# Shaping a minibinder for DNA polymerase subunit beta

The surface the binder comes to cover on DNA polymerase subunit beta takes in an N-terminal helix, a loop from the middle of the chain and a nearby stretch of strand.

Target: MEFLKEIYEERKRVFDNYIFYVRKIKENAKKVIGKDVKVFVFGSVLEDKFSIGLSDIDVAIVTKNEVKDKARLVEKILKGIDARNVFEIHLISEEKFNNWYKRFIKKLMEI

Starting minibinder, 67 residues: SSELSEEEFDEALFEVMINLFAKRAKKNGGDKKLVKRDGRRLLRIAKGNPKLKRAAFRFMRRQMALQ

Co-folded model of the target and the binder:
């Protein structure tokens, strides 16, 4: 039970200050992919209906063109980010993001 | 934010555990034996609490369906 409490408290701190962490993710994404990337937060964190224990913070890293080897790039982007397991990273092209956004996202915040 | 009751906090900790098991299942390619084993652990912890039992069953159904 004690380690679960520690994880919960860490997650609460991240949820209370997630913009700080997403800014670090954006800085890393620029270094790994390029300066043209755009970074957005979406999902339950913007709707005040999230569960600190269960929810993830959805982060879209949007690139001009499709990129290859997305899993490796995401690992590089998240290197050195504390509490990285709170974030769900979506590495996606601008074209796919615009199409997907129209169908599924009600609230979107650019970082 | 509002402070959680003891029951709400215990539920929140149970949800953290579900999140950890879901991520473990994803890392292991959705291994059905692992999901069932973790589901039984969740049911044991939830014993006597129907809300937590429902959460444990939901975990198992969700992980099995995603494979």
């Amino acid at each position: 039970m004690e380690f679960l409490k520690e994880i919960y408290e860490e997650r609460k701190r991240v949820f209370d200050n997630y913009i700080f962490y997403v800014r670090k993710i954006k800085e890393n994404a620029k270094k790994v992919i390029g300066k043209d990337v755009k970074v957005f937060v979406f999902g339950s964190v913007l709707e005040d209906k999230f569960s600190i224990g269960l929810s993830d913070i959805d982060v879209a890293i949007v690139t001009k063109n499709e990129v290859k080897d997305k899993a490796r790039l995401v690992e590089k982007i998240l290197k050195g980010i504390d509490a990285r397991n709170v974030f769900e990273i979506h590495l996606i092209s601008e074209e796919k993001f615009n199409n997907w956004y129209k169908r599924f996202i009600k609230k979107l915040m650019e970082i | 934010s509002s402070e959680l009751s003891e029951e709400e906090f215990d539920e929140a900790l149970f949800e953290v555990m579900i999140n950890l098991f879901a991520k473990r299942a994803k890392k292991n390619g959705g291994d059905k034996k692992l999901v069932k084993r973790d589901g039984r652990r969740l049911l044991r912890i939830a014993k006597g609490n129907p809300k937590l039992k429902r959460a444990a069953f939901r975990f198992m159904r969700r992980q099995m369906a995603l494979q």

Every structure and binding verdict here comes from computation, not experiment. Each round makes replacements in the template, the best design so far, and is compared with it. The starting design has no reliably predicted position on the target.

## Round 1: K23->N, R40->K, R44->A

The predicted affinity class for this trio is compromised. The replacements remove positive charge from binder helices 1 and 2, but neither design docks convincingly, so contacts cannot explain the decline.

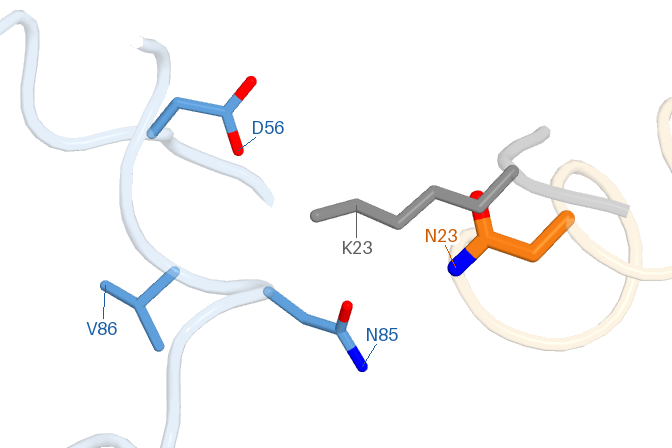
K23->N near target D56, N85 and V86, with the old side chain gray, the new one orange and target residues blue. Only one of the repeated predictions is pictured each time, with dashes for its possible hydrogen bonds; the text goes by what most predictions agree on, which may be fewer bonds.

## Round 2: D10->Q

D10->Q appears to impair predicted binding. Helix 1 loses a negative charge, and the binder's placement remains too uncertain to interpret.

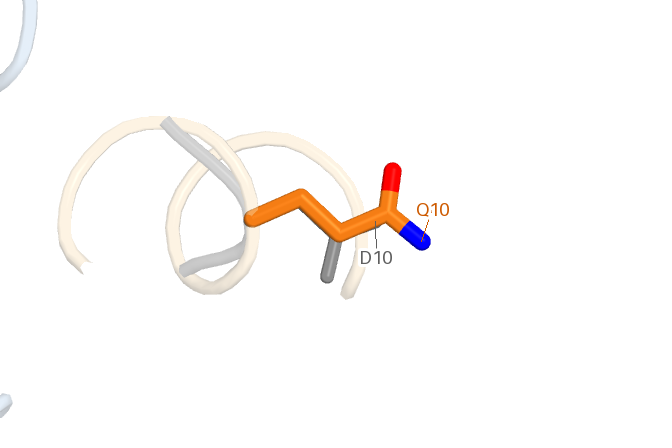
D10->Q, with the old binder laid onto the new pose and no target residue in range.

## Round 3: S2->P, R40->K, I45->A

In this variant, the modelled bond with the target is about as strong as in the template. Changing the N-terminal loop and two helix 2 positions leaves the pose unresolved, and the starting design stays.

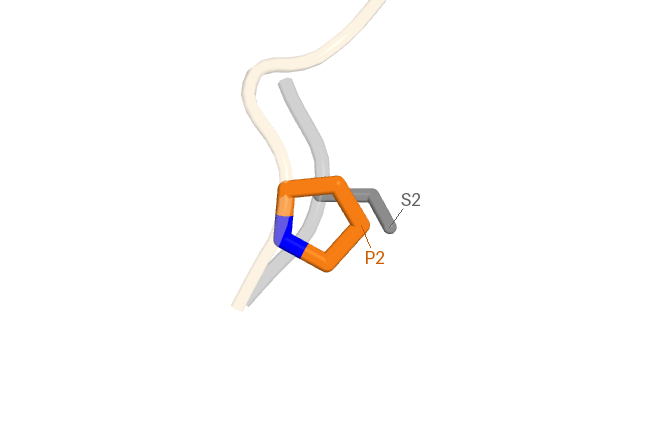
S2->P, with no target residue nearby.

## Round 4: S2->P, A12->Q, R40->K

This set on the target: a probable improvement in the prediction, and the new template. A credible pose emerges. Q12, on binder helix 1, lies against target Y8 and hydrogen-bonds to the backbone of target G53, which alanine's side chain cannot do. P2 and K40 make no lasting contact, and both were in round 3. That points toward Q12, although I45->A could have masked their contribution there.

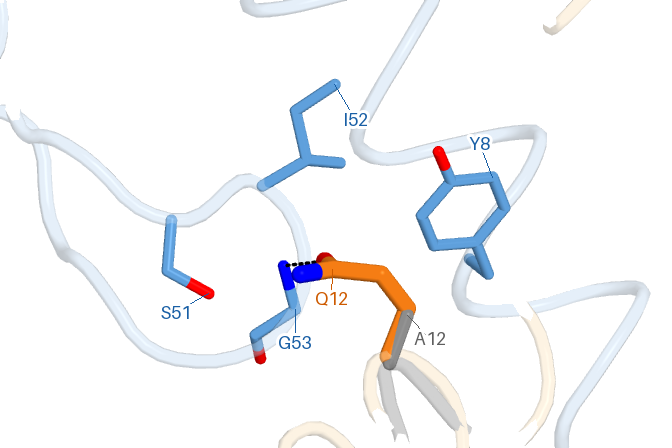
A12->Q beside target Y8, S51, I52 and G53.

## Round 5: Q12->R, V16->R

The predicted affinity class for this pair is severely compromised. Q12 had bridged target Y8 and G53, while its helix 1 neighbour V16 nestled against target I7, Y8 and G53. With the arginines, the pose dissolves. Two long, charged side chains plausibly fit this compact patch poorly, though their effects cannot be separated.

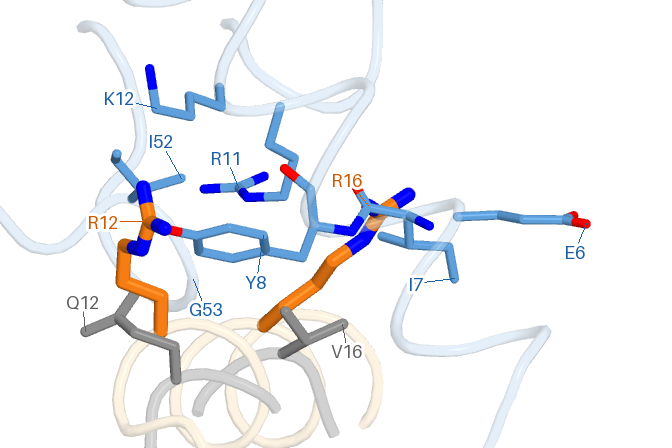
Q12->R and V16->R laid onto the earlier pose, with target residues including I7, Y8, R11 and G53.

## Round 6: F21->L, K27->R

The pair appears to improve predicted binding and is carried forward. Neither helix 1 position engages the target consistently, before or after, so the contacts leave the gain unexplained.

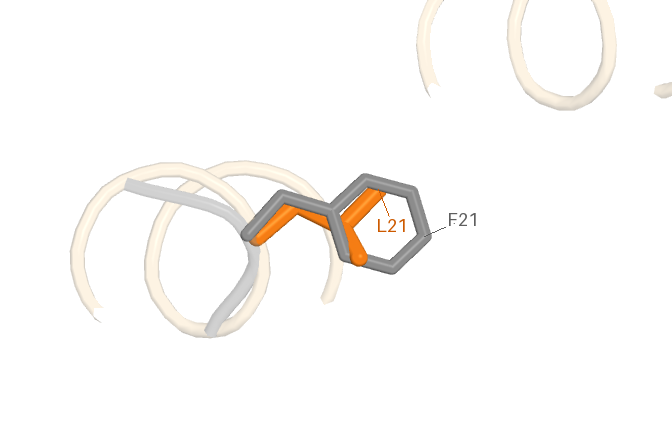
F21->L, with no target residue close enough to draw.

## Round 7: D10->Q, R44->A, I45->A

Here the modelled bond is much weaker than in the template. None of these residues, on helices 1 and 2, held the target, yet the docking becomes unreliable. Perhaps the lost charges or hydrophobic bulk supported the binder's own fold.

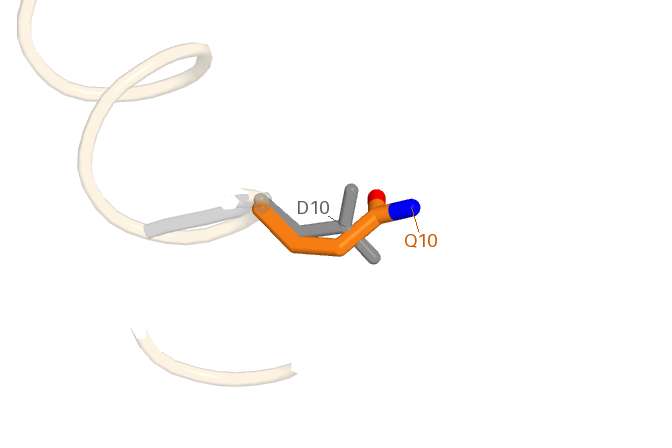
D10->Q laid onto the earlier pose, with no target residue in range.

## Round 8: D38->N

D38->N on the target: a probable impairment, as computed. This helix 2 position has no persistent target partner as either acid or amide, so the cause is unclear.

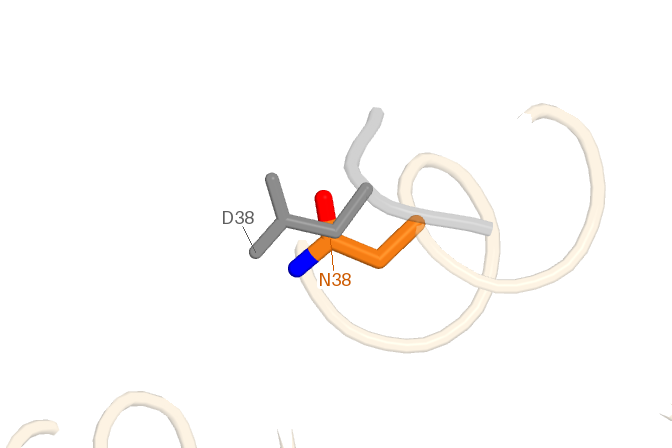
D38->N, with no target residue nearby.

## Round 9: R61->M

The predicted affinity class for R61->M is compromised. A charged helix 3 side chain becomes hydrophobic, but neither keeps hold of the target, and the contacts offer no explanation.

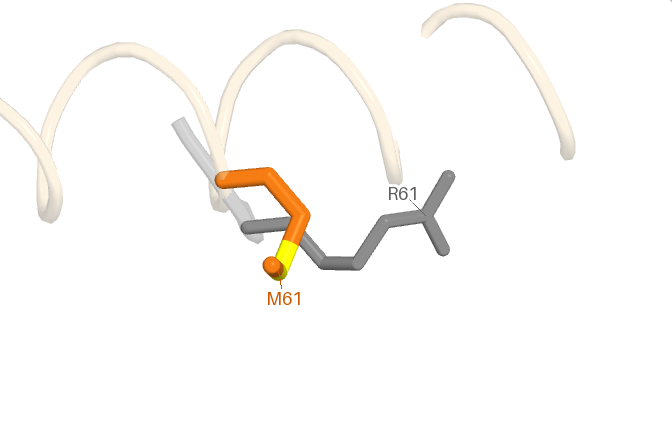
R61->M, with no target residue close enough to draw.

## Round 10: L4->F, F9->L

These replacements appear to impair predicted binding sharply. Binder L4, in the N-terminal loop, only grazed target Y8, whereas F9 on helix 1 rested on target K5 and Y8. The variant has no dependable pose. Leucine may cover that surface less well than a flat ring, but the added bulk at position 4 could also be responsible.

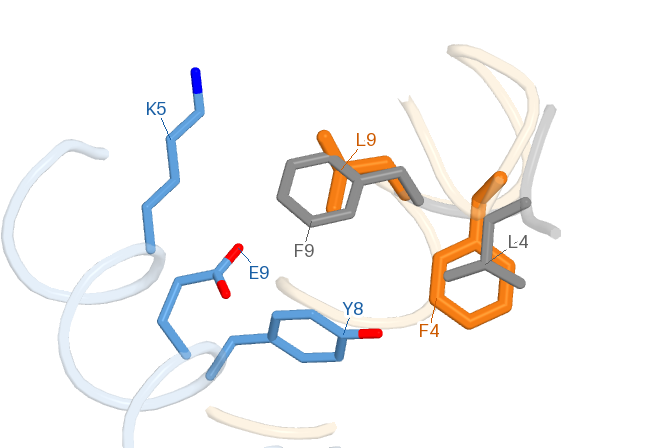
L4->F and F9->L beside target K5, Y8 and E9.

## Round 11: D38->N, A46->V

In this variant, the modelled bond is stronger than in the template, which it replaces. Neither helix 2 position makes steady target contact, but the interface shifts elsewhere. Binder K32 gains salt bridges to target D56 and E88, and binder K36 hydrogen-bonds to the target's L54 backbone. Binder N19 gives up its hydrogen bonds to that backbone and to D56.

Since D38->N alone was unfavorable, the gain seems to need A46->V, by itself or in combination. The larger valine may adjust how helix 2 sits.

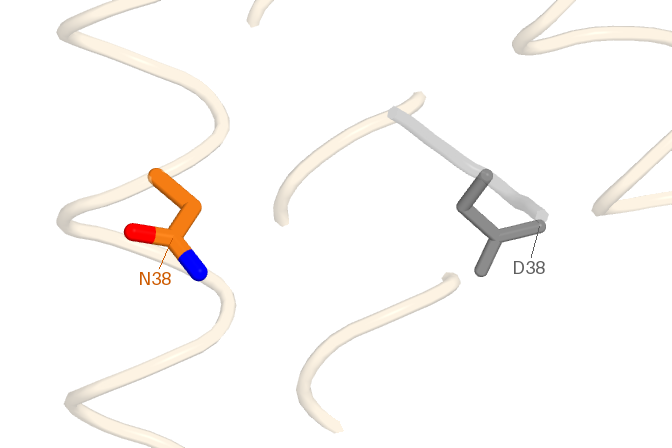
D38->N, with the old binder laid onto the new pose and no target residue in range.

## Round 12: V16->A, N19->H

This pair on the target: a probable large impairment in the model. V16 had filled the space by target I7, Y8 and G53, and N19, a turn further along helix 1, lay against target L54. No trustworthy pose survives. Alanine may leave a gap, or histidine may crowd the target loop.

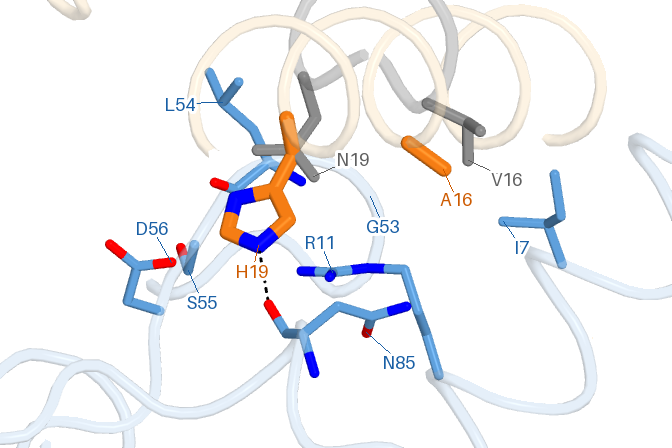
V16->A and N19->H, with target residues including I7, G53, L54 and D56.

## Round 13: L52->R

The predicted affinity class for L52->R is improved, and this becomes the template. Position 52, on binder helix 3, has no stable target contact with either residue. Binder N19 does recover its hydrogen bond to the target's L54 backbone, so the benefit is presumably indirect.

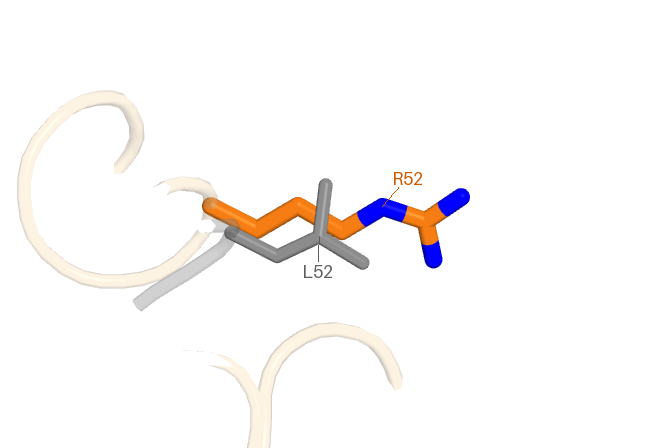
L52->R, with no target residue nearby.

## Round 14: K32->M

K32->M appears to impair predicted binding severely. The helix 2 lysine paired with target D56 and E88, and with methionine the binder has no settled placement. Methionine offers similar reach without the charge, so this single replacement argues that the acidic patch needs a positive partner.

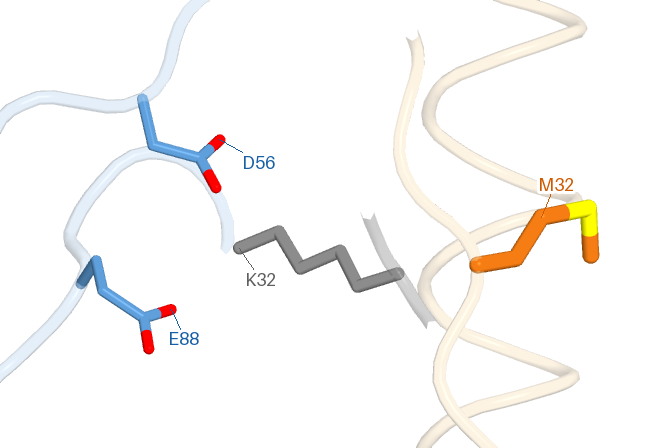
K32->M facing target D56 and E88.

## Round 15: V16->T, L20->S

In this variant, the modelled bond is far weaker than in the template. T16 keeps valine's contact with target I7 but loses Y8 and G53, and S20 loses leucine's contact with I7. Elsewhere, binder L13 leaves target L4 and binder N19 loses its backbone hydrogen bond, although Q12 gains one to the target's I52 backbone. Two hydroxyl side chains probably serve this hydrophobic face of helix 1 badly.

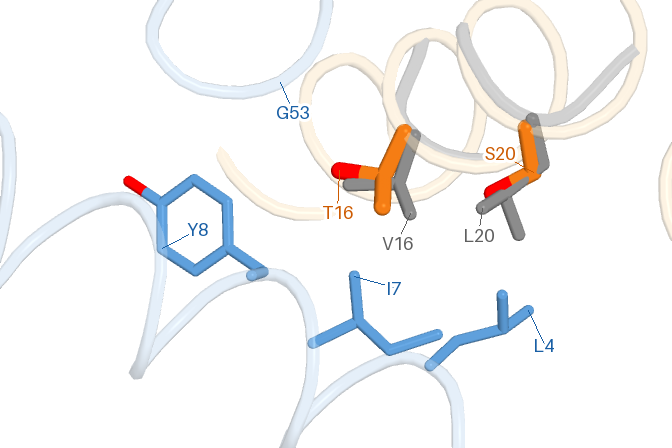
V16->T and L20->S beside target L4, I7, Y8 and G53.

## Round 16: L4->S, E15->Q

The pair on the target: a probable large impairment, by prediction. Binder position 4 loses its glancing contact with target Y8. On helix 1, Q15 keeps glutamate's hydrogen bond to target S51 and its packing against G53 and L54. Such small contact changes do not account for the drop, though the lost charge or leucine's bulk may matter.

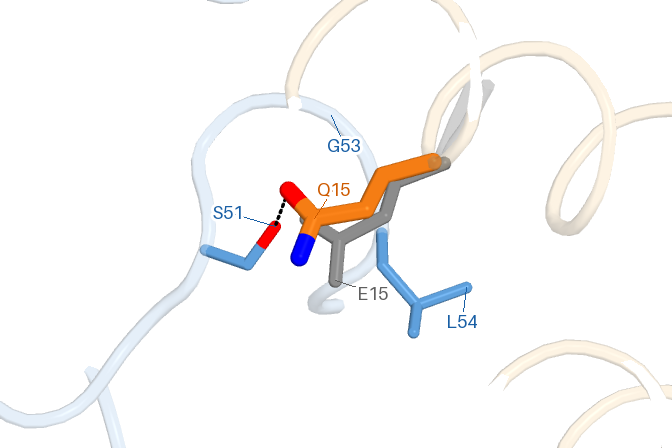
E15->Q against target S51, G53 and L54.

## Round 17: Q12->A, R61->M, M64->L

The predicted affinity class for these three is heavily compromised. A12 still touches target Y8 but cannot hydrogen-bond to G53. On helix 3, R61 only brushed target M1; M61 now meets target F3, while L64 loses the F3 contact that M64 made. The missing hydrogen bond is a plausible contributor, but R61->M was also unfavorable alone on an earlier template.

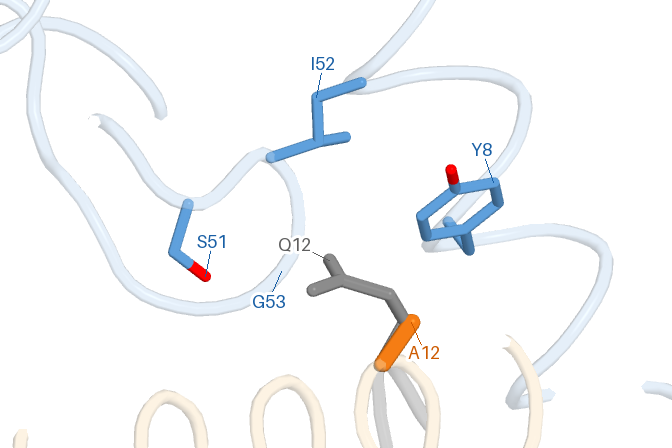
Q12->A beside target Y8, S51, I52 and G53.

## Round 18: Q12->Y

Q12->Y appears to impair predicted binding greatly. Glutamine's contacts with target Y8 and G53 give way to an uncertain pose. Together with the alanine and arginine variants, this suggests that the site suits a slim, neutral side chain able to hydrogen-bond to the loop backbone.

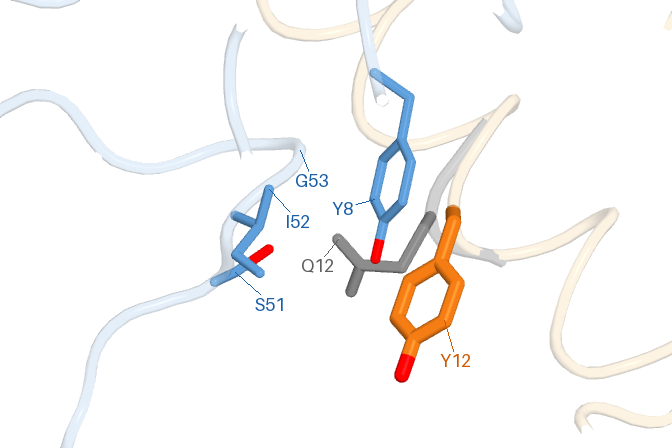
Q12->Y beside target Y8, S51, I52 and G53.

## The final design

The best design comes from round 13 and carries S2->P, A12->Q, F21->L, K27->R, D38->N, R40->K, A46->V and L52->R. Its predicted binding is far better than that of the start, with a confidently modelled interface.

Final sequence: SPELSEEEFDEQLFEVMINLLAKRAKRNGGDKKLVKRNGKRLLRIVKGNPKRKRAAFRFMRRQMALQ

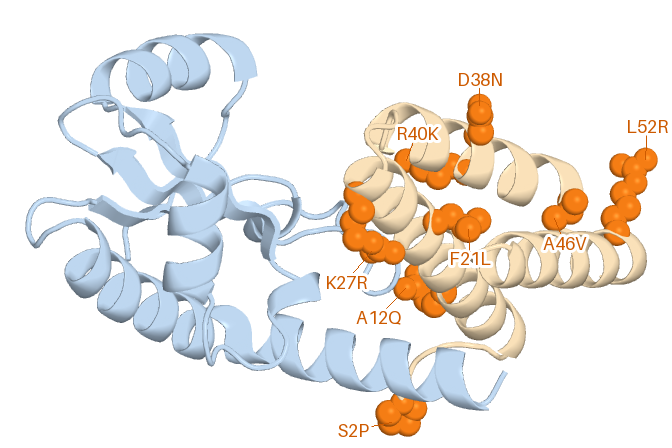
The final complex, with the target pale blue, the binder pale orange and side chains that differ from the start as orange spheres.

## What this target wants

The predictions favor hydrophobic cover for the target's N-terminus and first helix. Binder F9, L13, V16, M17 and L20 spread over target M1, L4, K5, I7 and Y8, while binder F57 and M64 meet target M1 and F3.

At the target loop, they favor well-placed hydrogen bonds: binder Q12 to the G53 backbone, E15 to S51, and N19 and K36 to the L54 backbone. Binder I18 and K40 add packing around target L54.

The acidic patch calls for positive charge. Binder K23, K32 and K36 pair with target D56, and K26 and K32 with target E88; K23 also hydrogen-bonds to the target's N85 backbone.

The clearest things to avoid are neutralizing binder K32 and putting tyrosine at position 12. Combined replacements also caution against shrinking the hydrophobic face of helix 1 or making it polar or charged, particularly at V16. Positions away from the contact surface deserve attention too, since changes there move predicted binding in both directions.